Biochemist: The target is an ABM domain-containing protein from an Oscillospiraceae bacterium: MYNIYVVFKCFEGKREAFIERVKKEGIVDAVRSEDGCYMYDYYFSEKDPNELLLIEKWETKRHQEIHIAQPHMAKLREFKNDYIESTALGEFEIK

The starting binder is a nanobody, numbered sequentially along its chain: QVQLVESGGGLVQAGGSLRLSCAASGSSFGRLNMGWYRQAPGKQRDFLAVITTNGLGGYADSVKGRFTISRDNAKNTAYLQMNSLKVEDTAVYYCAAEKFGYGAYNYWGQGTQVTVSS

A model of the two together, with the target as the first chain:
């Protein structure tokens, strides 16, 4: 299992609009339909109203690499900067 | 741990072509996804293309079919071939390197100017 977390820092007031746009463009459904996608879920920060977390779980690192190049990910990149000020991410394991 | 330097920008007539290069210094190039962005004055940086470590390319709709991203891991270089250029392609073009493909770029080039005249 290849797991990553992604922390998005949104521009003020843009967090909910970002999620609505990602859903409206069909990106969530498209990612969840990809081969080897076990999890693709967004979570709002309790502490910071402009922060959200994305958790992804892929069967292999290769599946996540193929995901990066998908057309729906290119679509996300086209509008992401209207909502997202910065992005941080890393790998993790569940023990 | 990676420095990126763009080259190949310049003045070109509409309908013309340019090839941008992004030379990387450092030992990590083969483990990074490479991307190209552009920024026109007063606008945010726009995504153009990404290429994975194994050569899978993804493109913004606005450039699909006209621009091609490629990489040569032996030369630590990424490329953007730009064909059928339009005046609206005028911008500063940036290469970037990232690990996970979500625009969390740890490394950015200084940018190269592309000017398309009519």

How does it sit?

Structural biologist: Every structure and binding effect here is computed, not measured. The binder's CDR2 meets the target's helical Glu65, Ile66 and Ile68, while its framework rests against Ala74, Arg77 and Glu78. CDR3 reaches the target's strands around Glu56 and Leu89.

Biochemist: Taking that as the template, what about Tyr102Trp with Ala104Ser in CDR3?

Structural biologist: The binder's Tyr102 hydrogen-bonds to the target's Glu56 and His67 amid hydrophobic residues, and its Ala104 touches Thr87 and Leu89. Predicted affinity is about unchanged, so the template stays. Tryptophan keeps the Glu56 bond and reaches Val6, Phe8 and Tyr40 but loses His67, while serine loses Leu89. Gains and losses may cancel.

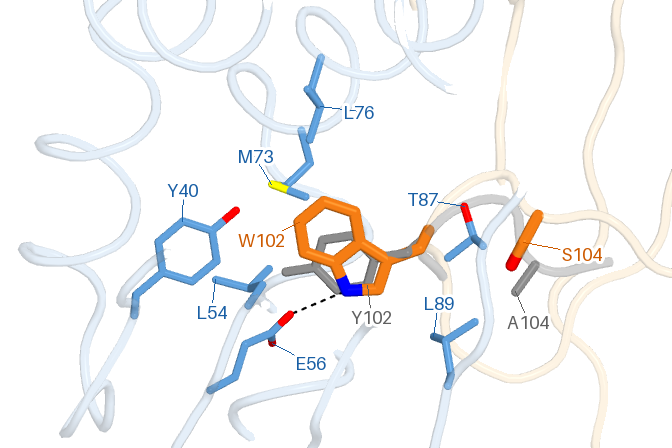
Tyr102Trp and Ala104Ser near target Glu56, Met73, Thr87 and Leu89, with old side chains gray, new ones orange and target residues blue. In every panel, a dashed line is a polar contact in that particular model; the discussion ignores those that don't recur across predictions.

Biochemist: And Leu56Arg, Tyr59Met and Gly101Tyr?

Structural biologist: In CDR2, Leu56 rests on the target's Ile66 and Tyr59 grazes Ala74; in CDR3, Gly101's backbone bonds to Arg77. Predicted affinity is much lower. No reliable pose emerges, so crowding at position 101 is only a guess.

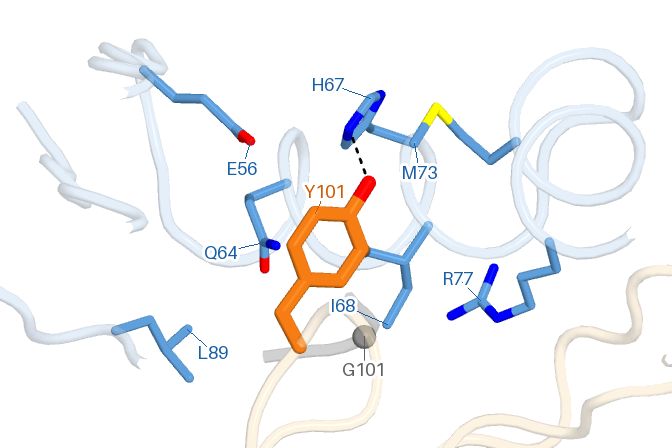
Gly101Tyr near target Gln64, Ile68 and Arg77.

Biochemist: What do Thr53Gly and Asn54Ser do?

Structural biologist: Both original CDR2 residues hydrogen-bond to the target's Glu65. Predicted affinity is higher, and this mutant becomes the template. Glycine gives up its bond, but serine holds Glu65 and adds the target's Arg62. A small hydroxyl group may suit that charged pair, though neither change appears alone.

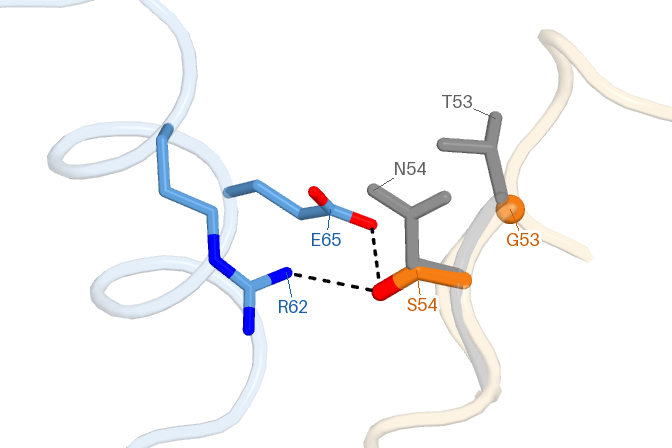
Thr53Gly and Asn54Ser beside target Arg62 and Glu65.

Biochemist: How about Phe100Tyr with Ala104Glu?

Structural biologist: Phe100 lies on the target's Ile4, Leu89, Gly90 and Glu91, its backbone bonded to Gln64; Ala104 touches Thr87 and Leu89. This mutant has higher predicted affinity, so both changes carry forward. Both new residues still touch Leu89. The binder's Tyr102 gains a bond to Gln64, and its Gly103 a backbone bond to Lys80, suggesting a better seated loop.

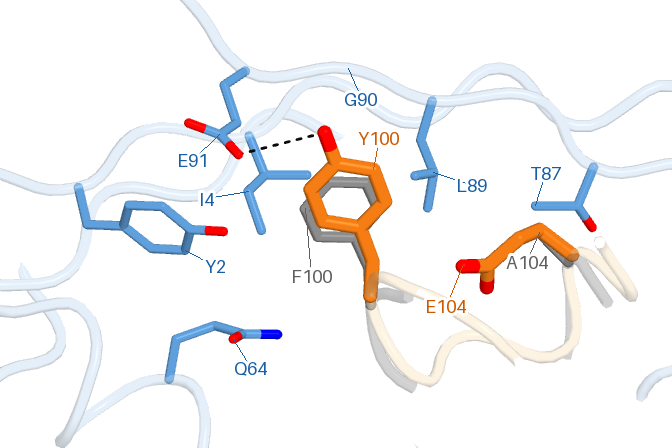
Phe100Tyr and Ala104Glu near target Thr87, Leu89 and Glu91.

Biochemist: Then Leu32Tyr, Asn33Asp and Lys99Arg?

Structural biologist: Of these, only CDR1's Asn33 has a steady target contact, with Ile68. Predicted affinity is lower. Aspartate barely reaches Ile68, Tyr32 finds no lasting partner and Arg99 only brushes Leu89. The binder's Tyr102 loses its bonds to Gln64 and Lys80. A charge beside hydrophobic Ile68 may be unwelcome.

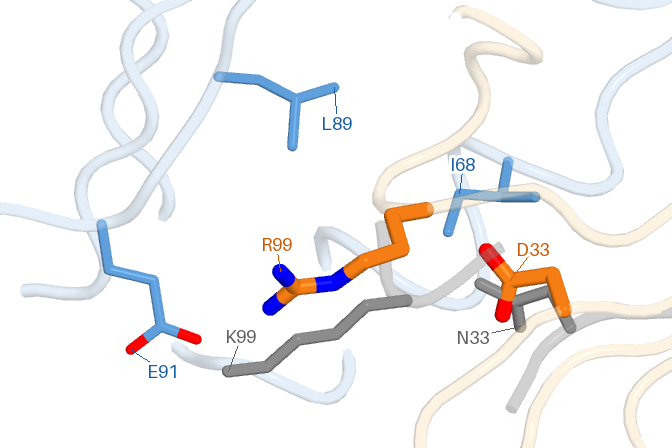
Asn33Asp and Lys99Arg near target Ile68, Leu89 and Glu91.

Biochemist: What follows from Gly101Arg and Tyr102Arg?

Structural biologist: Gly101 bonds to the target's Arg77, and Tyr102 to Glu56, Gln64 and Lys80. Here predicted affinity is far lower. Those bonds vanish, Arg101 sits near the target's like-charged Lys61, and Arg102 scarcely touches Leu89. Repulsion and the missing ring could both contribute.

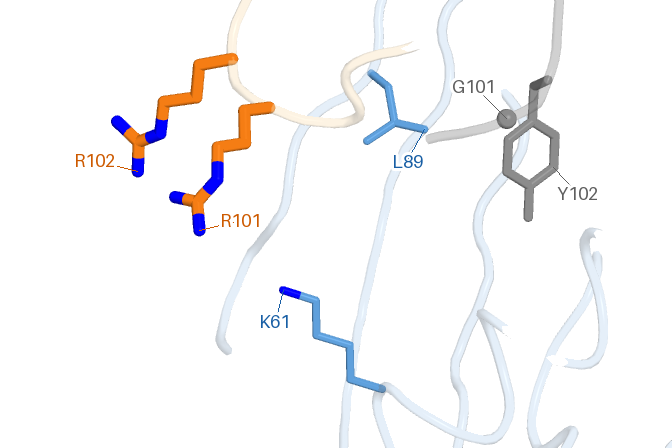
Gly101Arg and Tyr102Arg near target Lys61 and Leu89, with the old binder laid onto the new pose.

Biochemist: And Asn33Phe with Tyr100Val?

Structural biologist: Asn33 touches the target's Ile68; Tyr100 covers Leu89 and Glu91 and bonds to Gln64. Predicted affinity comes out lower. Valine keeps only Leu89, probably being too short to span that surface. Phenylalanine contacts Glu65 and Ile68, but the binder's Thr52 loses Ile68.

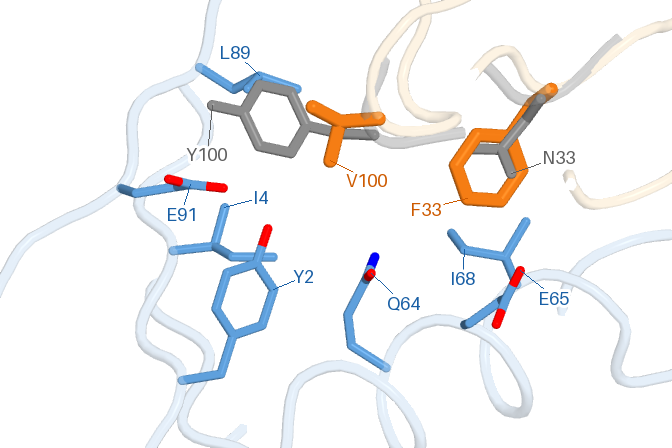
Asn33Phe and Tyr100Val near target Glu65, Ile68, Leu89 and Glu91.

Biochemist: What about Gly57Thr with Glu104Ala?

Structural biologist: CDR2's Gly57 skims the target's Ala69, and Glu104 lies against Thr87 and Leu89. The pair gives lower predicted affinity. Local contacts persist, but the binder's Tyr102 loses its Gln64 bond and Gly103 its Lys80 bond. Both bonds arrived with the mutant that introduced Glu104, so glutamate may support the loop indirectly.

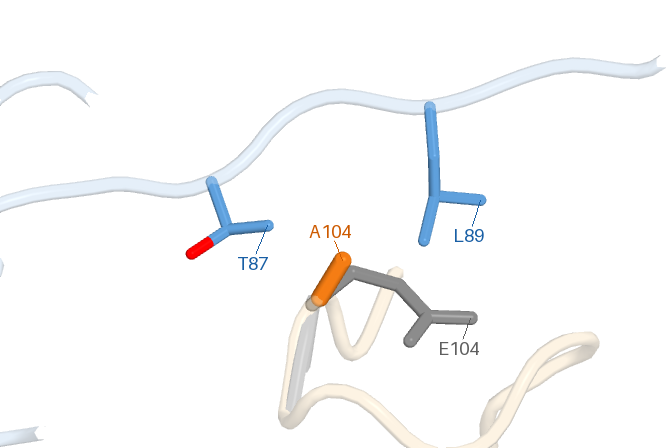
Glu104Ala beside target Thr87 and Leu89.

Biochemist: How do Lys99Tyr, Gly101Trp and Gly103Gln fare?

Structural biologist: Lys99 has no steady partner, while the glycine backbones bond to the target's Arg77 and Lys80. Predicted affinity is much lower. The pose shifts, both bonds disappear, and the binder's Tyr102 leaves the target's Glu56. The loop probably lacks room for this bulk.

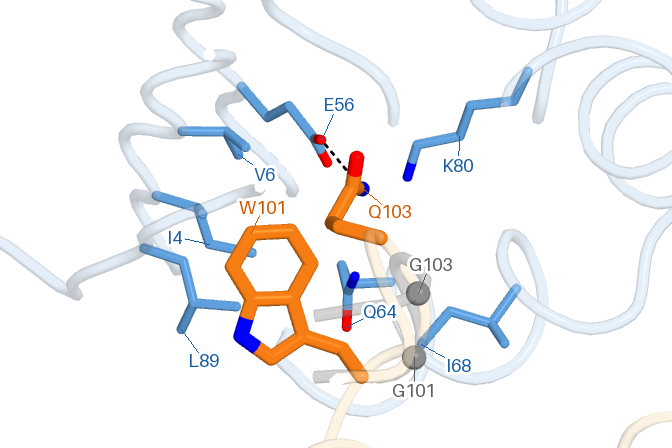
Gly101Trp and Gly103Gln near target Glu56, Lys80 and Leu89.

Biochemist: And Glu98Arg, Tyr100Arg and Gly101Ala?

Structural biologist: CDR3's Glu98 forms a salt bridge with the target's Arg77, which Gly101 also bonds to, and Tyr100 covers Leu89 and Glu91. Predicted affinity is far lower, with no dependable pose. Reversing the charge facing Arg77 is one plausible cause.

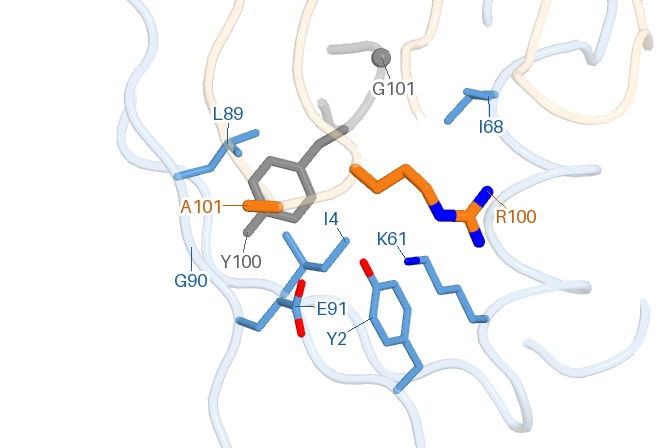
Tyr100Arg and Gly101Ala near target Ile68, Leu89 and Glu91, with the mutant laid onto the template's pose.

Biochemist: In CDR2, what about Val50Tyr and Thr52His?

Structural biologist: Val50 touches the target's Arg77; Thr52 bonds to Glu65 and rests on Ile68. For this mutant, predicted affinity is much lower. Both rings make contact, yet positions 52 and 54 lose their Glu65 bonds. Extra packing apparently cannot replace that polar network.

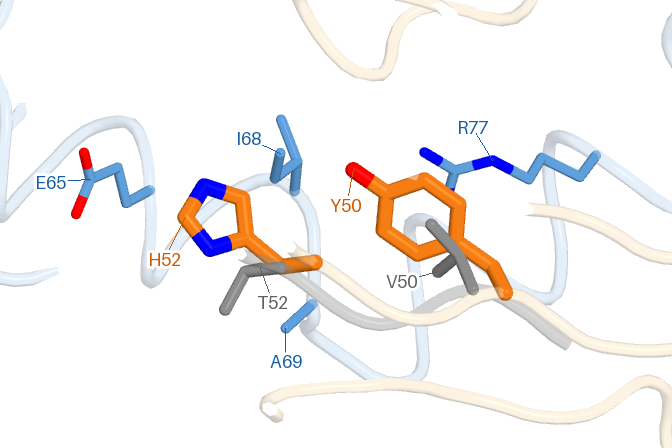
Val50Tyr and Thr52His near target Glu65, Ile68 and Arg77.

Biochemist: And Thr52Pro with Tyr59Phe?

Structural biologist: Thr52 holds the target's Glu65 and Ile68, while Tyr59 hardly reaches Ala74. Predicted affinity is far lower. Phenylalanine remains peripheral, but proline cannot donate a hydrogen bond, and the binder's Ser54 loses its Arg62 bond and its backbone bond to Glu65. Proline is the likelier cause.

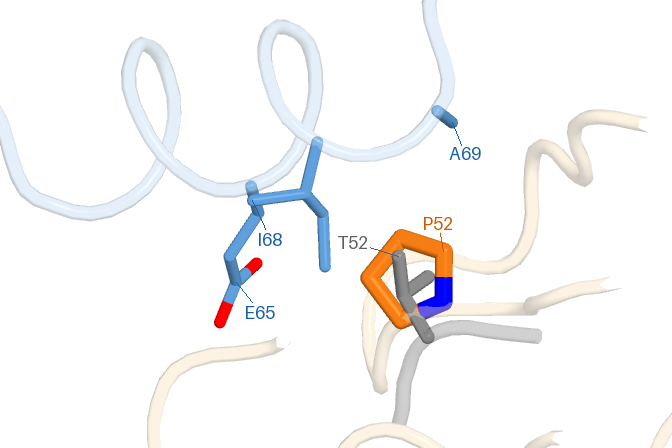
Thr52Pro near target Glu65, Ile68 and Ala69.

Biochemist: What of Thr52Arg, Gly101Arg and Glu104Ile?

Structural biologist: The originals engage the target's Glu65, Arg77 and Leu89, respectively. Much lower predicted affinity results, without a trustworthy pose. Arginine could in principle pair with Glu65, but may be too long here; the changes cannot be separated.

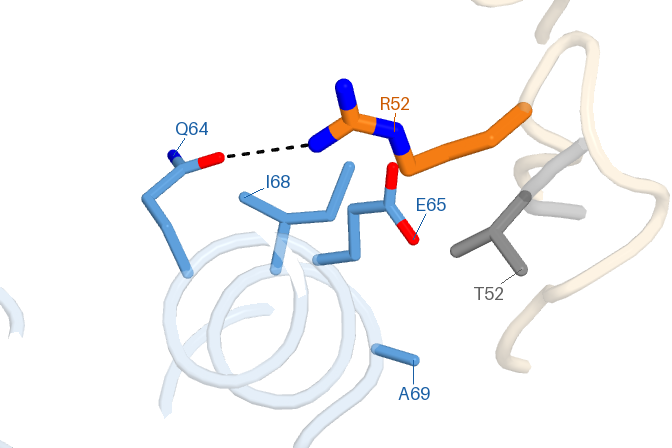
Thr52Arg near target Gln64, Glu65 and Ile68.

Biochemist: How about Gly53Tyr and Glu98Tyr?

Structural biologist: Gly53 barely meets the target's Glu65, and Glu98 pairs with Arg77. Predicted affinity is far lower. Tyr53 leans on Glu65, but Tyr98 only grazes Ile68 and Arg77, and the binder's Val50 loses Arg77 too. Removing the salt bridge may loosen that patch.

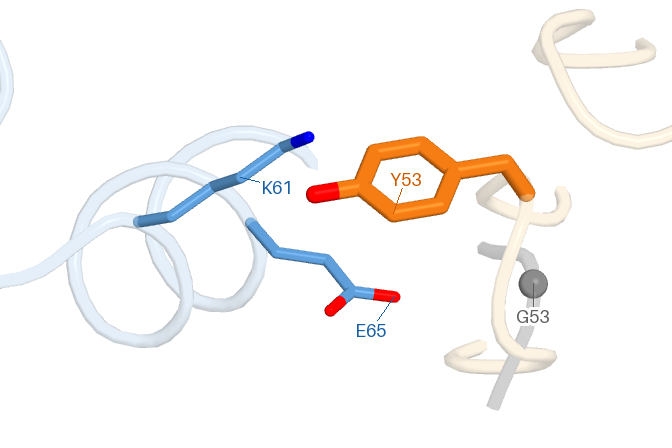
Gly53Tyr near target Lys61 and Glu65.

Biochemist: And Val50Asn with Tyr100Val?

Structural biologist: Val50 rests on the target's Arg77, and Tyr100 engages Gln64, Leu89 and Glu91. Predicted affinity is lower. Asparagine bonds to Ile68's backbone, but the binder's Glu98 loses its salt bridge. Valine again keeps only Leu89, which strengthens the case for a ring at position 100.

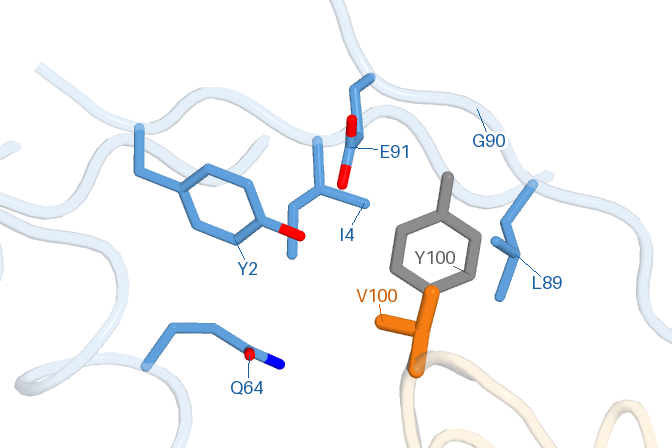
Tyr100Val near target Gln64, Leu89 and Glu91.

Biochemist: What happens with Gly58Pro, Tyr102Ser and Tyr105Phe?

Structural biologist: CDR2's Gly58 brushes the target's Ala69; in CDR3, Tyr102 reaches Glu56 and Leu89, and Tyr105 bonds to Asn81. Predicted affinity is much lower, and the pose is uncertain. Serine probably cannot fill the space that tyrosine or tryptophan occupies, though proline could also distort CDR2.

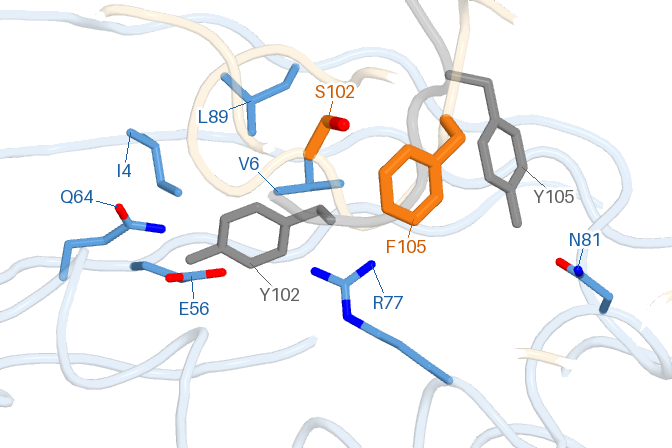
Tyr102Ser and Tyr105Phe near target Glu56, Asn81 and Leu89.

Biochemist: Then Asn33Trp with Gly57Val?

Structural biologist: Asn33 contacts the target's Ile68, and Gly57 skims Ala69. This yields far lower predicted affinity. Valine stays marginal. Tryptophan lies on Glu65 and Ile68, while the binder's Thr52 loses Ile68 and its Glu98 loses Arg77. Like phenylalanine, it may crowd out its neighbors.

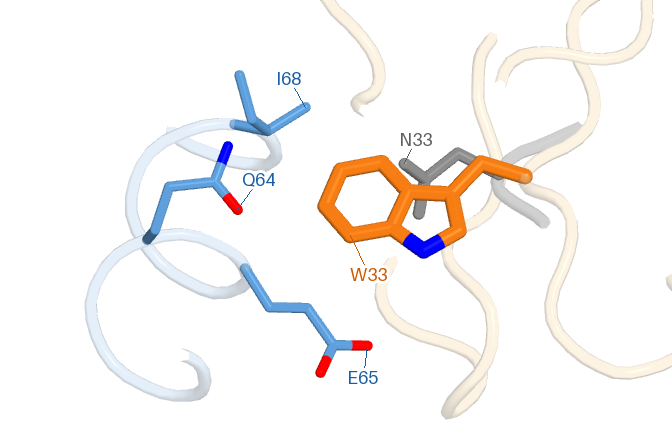
Asn33Trp near target Gln64, Glu65 and Ile68.

Biochemist: And Gly101Lys with Tyr105His?

Structural biologist: Gly101 bonds to the target's Arg77, and Tyr105 to Asn81. Predicted affinity is much lower. The binder shifts: histidine finds Ser86 and Thr87, lysine barely meets Leu89, and Tyr102 loses its bond to the target's Glu56. Again, position 101 seems unable to accommodate a side chain.

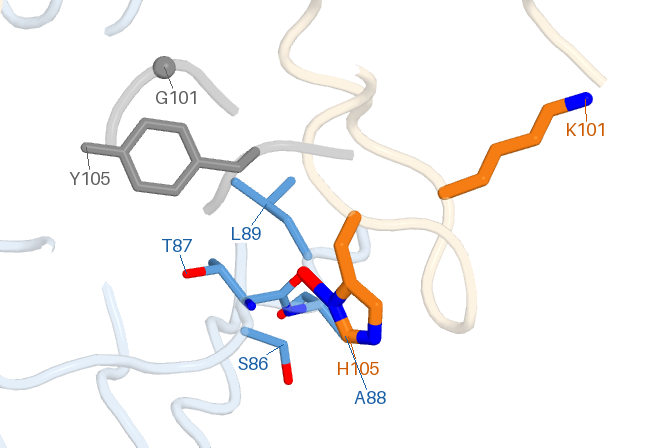
Gly101Lys and Tyr105His near target Ser86, Thr87 and Leu89, with the old binder laid onto the new pose.

Biochemist: What about Gly53Thr, Gly57Thr and Tyr105Gly?

Structural biologist: The glycines only graze the target's Glu65 and Ala69, while Tyr105 bonds to Asn81. Predicted affinity is higher, making this the template. Thr53 restores a Glu65 bond, now alongside Ser54, which may explain the gain. Thr57 stays peripheral, Gly105 has no steady contact, and the binder's Gly103 loses its Lys80 bond.

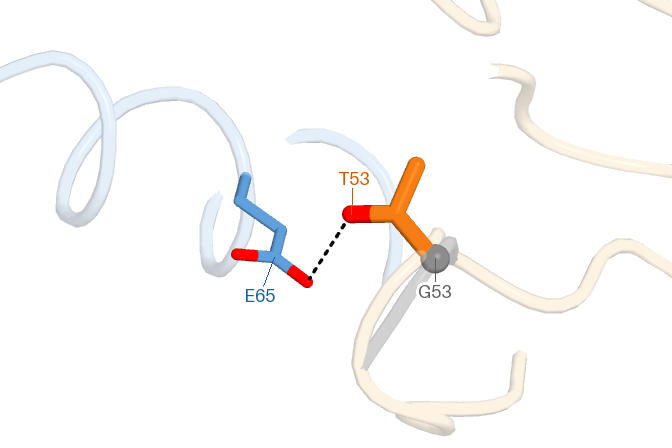
Gly53Thr beside target Glu65.

Biochemist: Which design is best overall?

Structural biologist: That mutant, with a confidently modelled interface and far higher predicted affinity than the start. It carries Asn54Ser, Gly57Thr, Phe100Tyr, Ala104Glu and Tyr105Gly: QVQLVESGGGLVQAGGSLRLSCAASGSSFGRLNMGWYRQAPGKQRDFLAVITTSGLTGYADSVKGRFTISRDNAKNTAYLQMNSLKVEDTAVYYCAAEKYGYGEGNYWGQGTQVTVSS

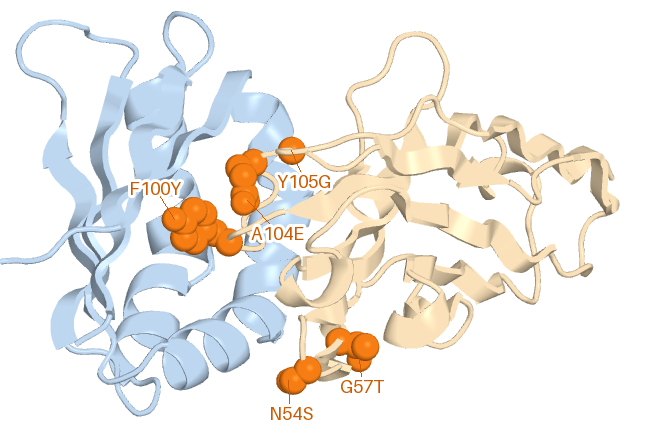
The final complex, with the target pale blue, the binder pale orange and side chains differing from the start as orange spheres.

Biochemist: So what does this target want?

Structural biologist: The predictions favor small hydroxyl side chains at binder positions 52 to 54, gathered around the target's Glu65, with Ser54 also reaching Arg62. In CDR3 they favor a ring at 100 over Leu89 and Glu91, glycine at 101 against Arg77, and a large aromatic at 102 that bonds to the target's Glu56. Glutamate seems useful at 104, and at 98, although its salt bridge is not evident in the final model.

They disfavor replacing Thr52 or Gly101, putting rings or aspartate at 33, and shrinking the aromatics at 100 and 102. Because the changes all come in groups, each of these preferences remains an inference.